# Design review of a minibinder against PET54

The target was protein PET54 from Saccharomyces cerevisiae.

Target sequence: MKASSKAIKLVLDHLKSTGRVLGSVESGNSATISEKTASVNKQQQLQEKKPSVLQYRSYNPYLVKEDFLSILPENLYKKRGQFTNELDFQLMKVRDPKYFQFKDQYYLFFNDYNSLTEYIKLTKHSRINKIRVKMTPLAQPLPTLLTKLQRYSKNLYNAFRSSEQYFEGLNEKVDVSGEFTTNQLRSILDSVEEIENKSVLVWNIPTKLRSHDILNYFWFYNIRSSFKIYWDDEMKRNLRFISFENSHDAYRFKRNYHGLLAKELLTLSEKGDAADYSLEMDDSKILIEHLSE

Starting binder sequence: SDEVRRLLQRARFLLWWAMWLIVDAEELADQGDYEEAIRLFNEALEILEKALDLLDQARKKAEELGDPSLAEKIRDEMKEAREKLEEAEERIQRAEQKLKEK

Predicted structure:
Amino acid sequence: MKASSKAIKLVLDHLKSTGRVLGSVESGNSATISEKTASVNKQQQLQEKKPSVLQYRSYNPYLVKEDFLSILPENLYKKRGQFTNELDFQLMKVRDPKYFQFKDQYYLFFNDYNSLTEYIKLTKHSRINKIRVKMTPLAQPLPTLLTKLQRYSKNLYNAFRSSEQYFEGLNEKVDVSGEFTTNQLRSILDSVEEIENKSVLVWNIPTKLRSHDILNYFWFYNIRSSFKIYWDDEMKRNLRFISFENSHDAYRFKRNYHGLLAKELLTLSEKGDAADYSLEMDDSKILIEHLSE
Amino acid sequence: SDEVRRLLQRARFLLWWAMWLIVDAEELADQGDYEEAIRLFNEALEILEKALDLLDQARKKAEELGDPSLAEKIRDEMKEAREKLEEAEERIQRAEQKLKEK
């Protein structure tokens, strides 16, 4: 480790040289010029350290990237979903980190802050579904945002693997250490998107159906994990997380079962004996939310 | 208290459920299926009214426990839920008028 010791000494000598430059900034006449230069550099550093993220509040959970691209001026927007690299962004539907419920907002993740400000200028008079857009730069510091997203990502990843990992992981601390960078945000977004594409939330699957019953009945959907993440005994309501080995099965599952009566599922999964379940579940519909849509 | 938290959690899940029904109803109305859209909007209204009742119970309990900050938060949630209810009622009227034009 001799090379690291010499490198540390060189860095320390460099820092001492920088300290001499800082001392000269304190002079009155030089301070005026140095103040402008330092202020400009500080502003640029703050822009680069702030997350390049826009927040859009909406109750509509079905907004997709095209909804945010189509409000750009037509000379910058290409039909068929193509978009210039300058204004490219990732869209994230913001969800509660424990129950994965939609939080009535979206994040738009840009490559840099200049792209973010350009998007705001180009869309400030636009409308989505007749509602005037209000795109707000996220005020949270990058470490705070990373911690929230890492908590969500970890809980989702654990749920994707098993109920045991999900419930054990709820109490684990999220360690977001080291340098906070835009690349870390991209890494989190990519891993989250892959899992969300393969996952659904399902209301009102009859509570007597256990995970192995779900796996057995839906054997042709390649289910990876299935468990209740929330239930309320007084309301007789439950929320189940189901993950699949591929996204096609997640979309197909929603398409085929969204809106089905819960008692019809019991009939399909059991030998046709329905007497015990009908009173609690007669009017309950199975509601399915695909996490990426 | 535990009772207030349980009431709030139930109300929030009902509000979330009603939101899904409203969004599904809007898609049906956009497709011209106004009868089914009206049915889903009316179901959402019933659920919103139940959620408002739970929120009101939670608000009263928070006041009894001497937590005015929590009671005020609950009032804000009730205001938002009422706005959603009013919006759903307007969408029902619009869908009913379009159904008559068919």

All structures and binding effects described here were predicted by computation, and none was measured.

## 1. K84->Y

K84->Y, in helix 3 of the binder, was predicted to be probably deleterious. The mutation exchanged a flexible, positive side chain for an aromatic one. Neither this variant nor the starting design could be placed reliably on the target, so contacts could not explain the result. The starting design was retained.

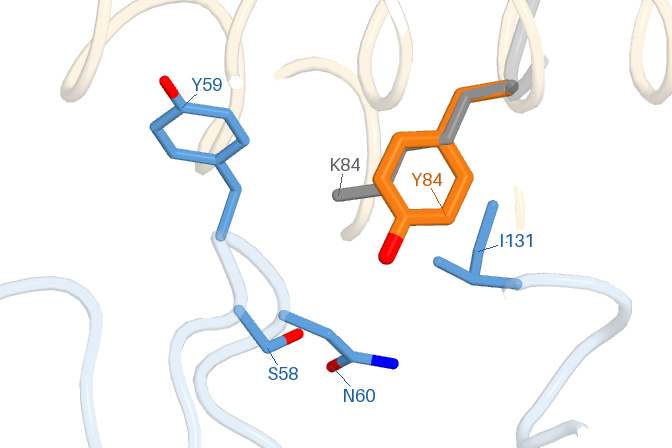
Binder mutation K84->Y, with the old binder laid onto the new pose, showing the old side chain in gray, the new one in orange and target S58, Y59, N60 and I131 in blue. The close-ups each come from a single predicted structure, whose polar contacts are dashed; the text counts only contacts that most of the models share.

## 2. Q9->R

The Q9->R variant, altered in helix 1, probably underperformed the starting design in silico. Replacing a neutral amide with a long, positive side chain left the binding mode unresolved, with no dependable contacts to interpret. The mutation was dropped.

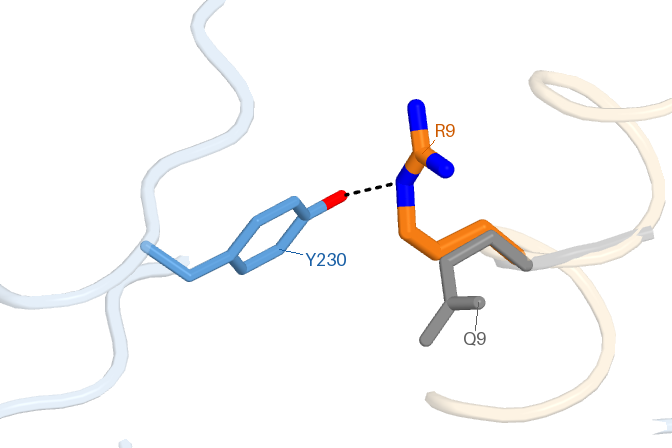
Binder mutation Q9->R, shown with target Y230.

## 3. Q9->E

Q9->E, at the same helix 1 position, was predicted to be beneficial. The binder now adopted a well-defined pose, in which E9 formed a salt bridge with target K98 and both hydrogen-bonded to and rested against target Y99. Glutamate is close to glutamine in size, so its negative charge was the likely advantage. A nearby target lysine would also fit the probable setback with arginine. This variant became the best design so far.

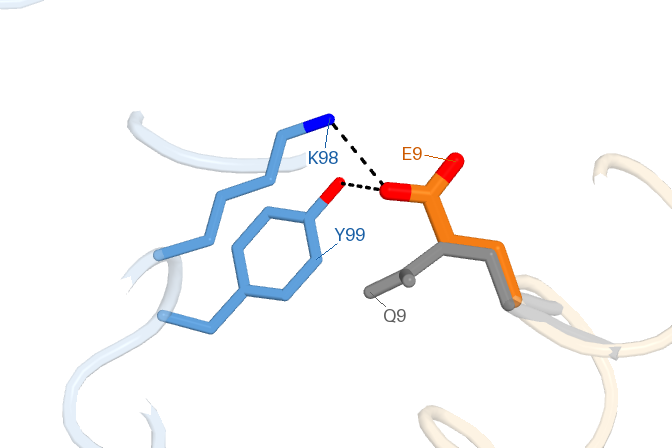
Binder mutation Q9->E, shown with target K98 and Y99.

## 4. R10->Y + W16->V

The helix 1 pair R10->Y + W16->V was predicted to be strongly harmful. In the best design so far, binder R10 formed salt bridges with target D232 and E234, while binder W16 lay against target D96, Y99 and Q101. The variant had no reliable placement. Tyrosine cannot supply the charge that suits those acidic residues, and valine offers much less surface than tryptophan. Either loss could have been responsible, and neither mutation was kept.

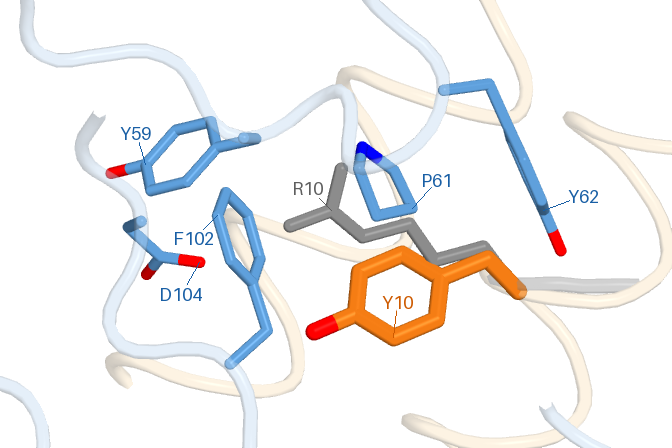
Binder mutation R10->Y, shown with target Y59, P61, Y62, F102 and D104.

## 5. R10->I + W17->H

With R10->I + W17->H, both in helix 1, the design was predicted to bind far worse. Isoleucine removed the charge that had paired with target D232 and E234. Histidine put a smaller, more polar ring where binder W17 had touched target W203, N204, R237 and L287. The pose again became uncertain, and the pair was discarded. The two variants lacking R10 suggested that its salt bridges mattered, although each carried another mutation that could explain the decline.

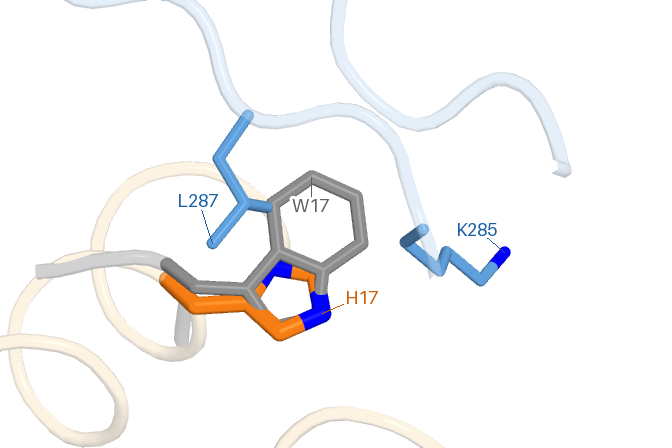
Binder mutation W17->H, shown with target K285 and L287.

## 6. W16->Y + W17->Y

W16->Y + W17->Y, at adjacent helix 1 positions, outperformed the best design so far by a wide margin in silico. Where binder W16 had contacted target D96, Y99 and Q101, Y16 sat against Q101 and F102 and hydrogen-bonded to the F102 backbone and to E289. Binder Y17 preserved the packing with target W203, N204 and R237 and added hydrogen bonds to N204 and R237. The pose shifted, and target L287, previously touched by binder W17, now met binder L21.

Tyrosine's smaller ring and terminal hydroxyl appeared to suit a surface mixing aromatic and polar groups, though this variant alone could not divide the credit. Both mutations were carried forward.

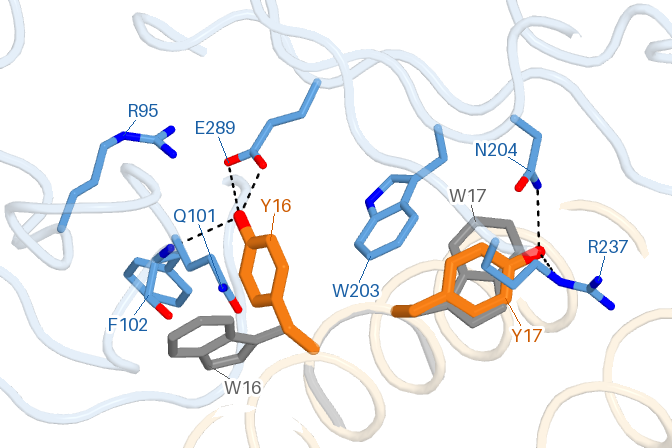
Binder mutations W16->Y + W17->Y, shown with target Q101, F102, W203, N204, R237 and E289.

## 7. Y17->W

Y17->W, a single reversion in helix 1, was far inferior by the score. Tryptophan still reached target W203 and R237 but lacked the tyrosine's hydrogen bonds to N204 and R237. The binder also moved: its E9 lost contact with target K98 and Y99, and its R5 approached the like-charged K98. The bulkier ring may have forced the helix into a less favorable position. This comparison isolated a preference for tyrosine over tryptophan here, and Y17 stayed.

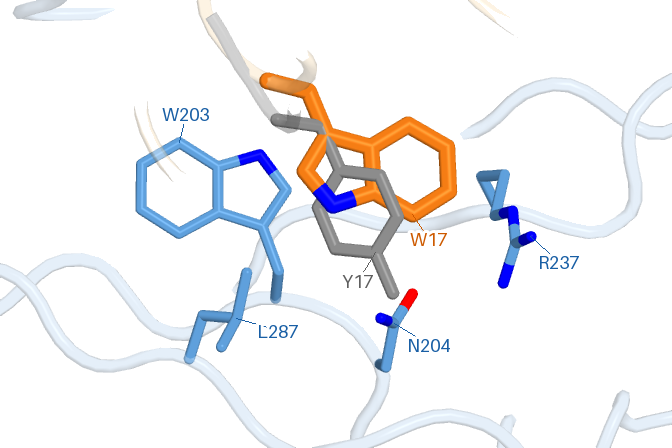
Binder mutation Y17->W, shown with target W203, N204, R237 and L287.

## 8. E43->W

In helix 2, E43->W was predicted to be highly deleterious. Binder E43 had formed a salt bridge with target R237, whereas tryptophan only leaned against that arginine. In the shifted pose, binder F13, W20 and L21 lost their packing with target W203, P61 and L287, respectively, and binder R5 again neared target K98. New contacts from binder Y16 to target E289 and from binder Y17 to target L287 evidently did not compensate. Lost charge pairing, added bulk or both could account for the result, and E43 was retained.

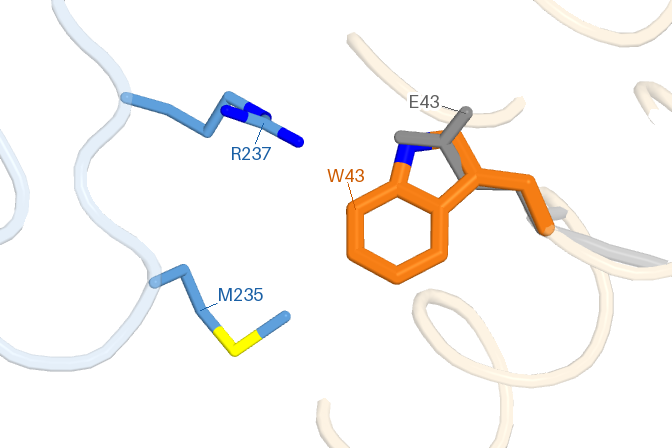
Binder mutation E43->W, shown with target M235 and R237.

## 9. Y17->F + D24->M

Together, Y17->F + D24->M in helix 1 were predicted to be neutral. Binder F17 maintained the packing with target W203, N204 and R237 without the hydrogen bonds. At binder position 24, a hydrogen bond to target H258 gave way to packing with H258, K285 and L287. As the pose changed, binder Y16 lost its hydrogen bond to target E289 and gained others to the backbone of target Q101 and K103.

The Y17 hydroxyl may have been dispensable, or methionine may have offset its loss. The best design so far remained unchanged.

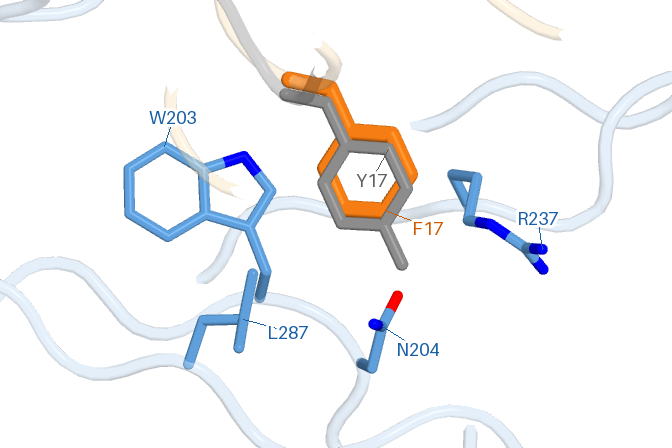
Binder mutation Y17->F, shown with target W203, N204, R237 and L287.

## 10. E9->K + Y16->W

The variant carrying E9->K + Y16->W in helix 1 underperformed severely in silico. Lysine reversed the charge that had paired with target K98, and tryptophan removed the hydroxyl from a residue that had hydrogen-bonded to target E289 and the F102 backbone. No trustworthy pose remained. Charge repulsion would agree with the earlier Q9->R result, but its effect could not be separated from that of the larger ring. Neither mutation was adopted.

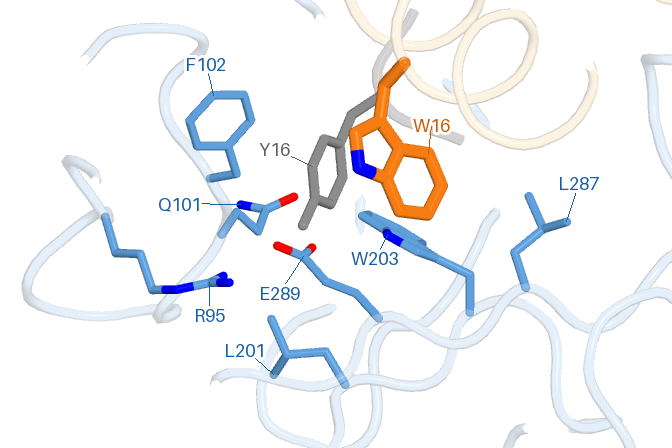
Binder mutation Y16->W, shown with target Q101, F102, L201, W203 and E289.

## 11. W20->M + D24->W

W20->M + D24->W, farther along helix 1, gave a design predicted to bind far better. Binder W20 had contacted target P61, Y62 and E289, with a hydrogen bond to E289. M20 instead settled against the target strand residues W203, L287, I288 and E289. Binder W24 gave up the aspartate's hydrogen bond to target H258 and covered G259 and L287.

Flexible methionine plausibly fitted the strand surface more closely, while the lack of a side chain on target G259 may have left room for a broad ring. Neither mutation was tested alone. The pose also shifted, moving binder F13 off target W203 and onto Y99 and I229, and bringing binder R10 against target Y230. The gain came despite the loss of binder E9's salt bridge to target K98 and binder Y16's hydrogen bond to the target F102 backbone. Both mutations joined the best design so far.

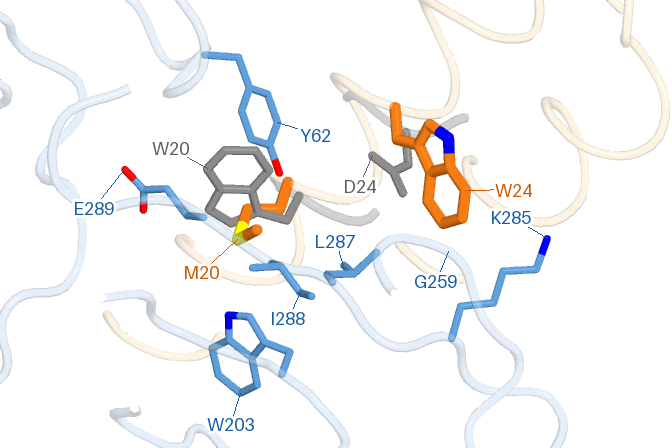
Binder mutations W20->M + D24->W, shown with target Y62, W203, G259, L287, I288 and E289.

## 12. V23->S

V23->S in helix 1 was predicted to be harmless but offered no advantage. Valine had touched the target loop residues Y59, N60 and Y62, whereas the smaller, polar serine reached only Y62. Binder R10 also lost its packing with target Y230. These contacts seemed to contribute little on balance, and V23 was left in place.

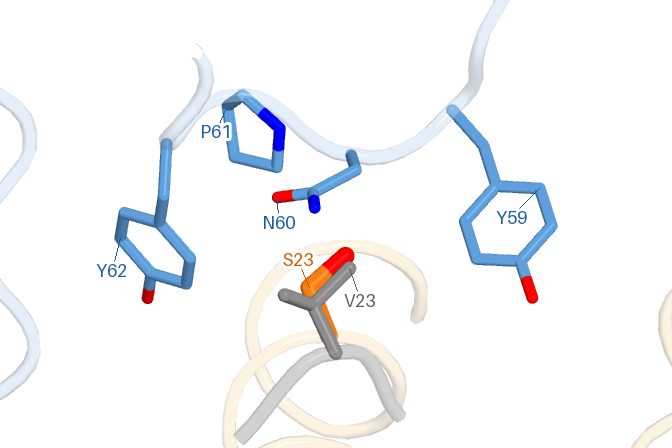
Binder mutation V23->S, shown with target Y59, N60, P61 and Y62.

## 13. Y16->F

By the score, Y16->F in helix 1 was inferior to the best design so far. Phenylalanine still nestled against target Q101, F102, L201 and W203, but it lost L239 and met E289 without a hydrogen bond. Among the changes elsewhere, binder I22 and V23 lost contact with target Y59, while binder K84 gained it. Because the mutation removed only a hydroxyl, the hydrogen bond to target E289 was the likeliest reason for tyrosine's advantage. Y16 was kept.

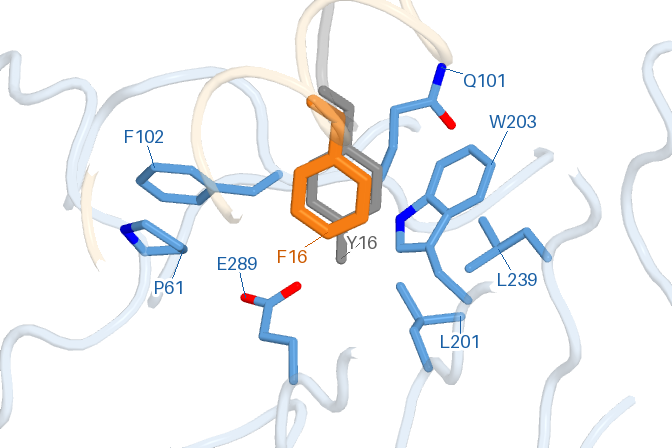
Binder mutation Y16->F, shown with target Q101, F102, L201, W203, L239 and E289.

## 14. I22->L

I22->L, also in helix 1, was predicted to be essentially neutral. Leucine rested against target Y59 as isoleucine had. Binder M19 gained contact with target F102, while binder E26 lost its packing with target Y59. The site appeared to accept either hydrophobic shape, and the mutation was not carried forward.

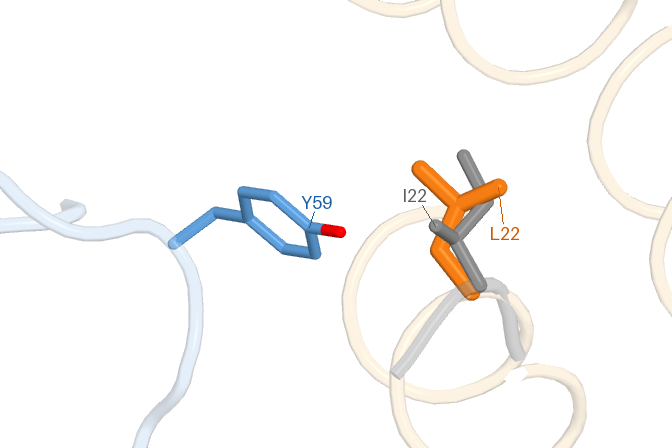
Binder mutation I22->L, shown with target Y59.

## The final design

The best design overall was variant 11, which combined Q9->E + W16->Y + W17->Y + W20->M + D24->W. It had a confidently modelled interface and was predicted to bind far better than the starting design.

Final binder sequence: SDEVRRLLERARFLLYYAMMLIVWAEELADQGDYEEAIRLFNEALEILEKALDLLDQARKKAEELGDPSLAEKIRDEMKEAREKLEEAEERIQRAEQKLKEK

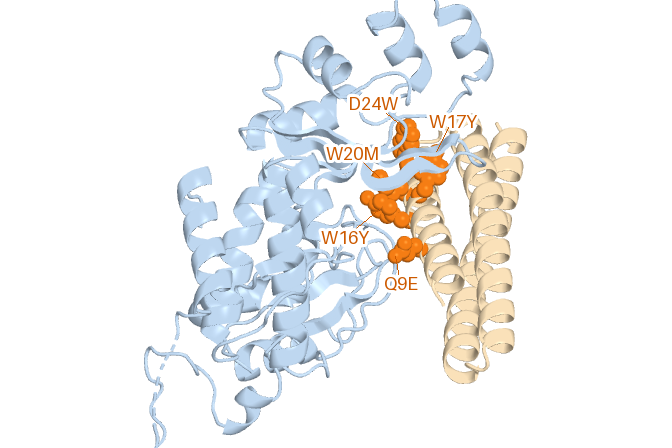
The whole final complex, with the target in pale blue, the binder in pale orange and the side chains that differ from the start as orange spheres.

## What the predictions favored

The predictions favored an interface carried by binder helix 1, with its middle set against the target strands around W203 and L287. Binder position 16 did best with tyrosine, whose hydroxyl reached target E289. Position 17 preferred tyrosine to tryptophan, and phenylalanine was tolerated when accompanied by D24->M. Methionine at 20 and tryptophan at 24 were favored as a pair. Binder F13 also packed broadly but was never varied, while positions 22 and 23 accepted leucine and serine, respectively.

Around this center, the models favored complementary charges: binder R10 near target D232 and E234, and binder E43 beside target R237. Glutamate was the preferred residue at binder position 9, near target K98 and Y99, although only its Y99 packing persisted in the final pose. Binder E36, K50, E80 and K84 formed further salt bridges with target K285, E234, R57 and D104, respectively, but their value in that pose was untested.

The predictions argued against tryptophan at binder position 17 or 43 and against removing the Y16 hydroxyl. With less certainty, they also argued against a positive charge at position 9 and against replacing R10 with an uncharged residue.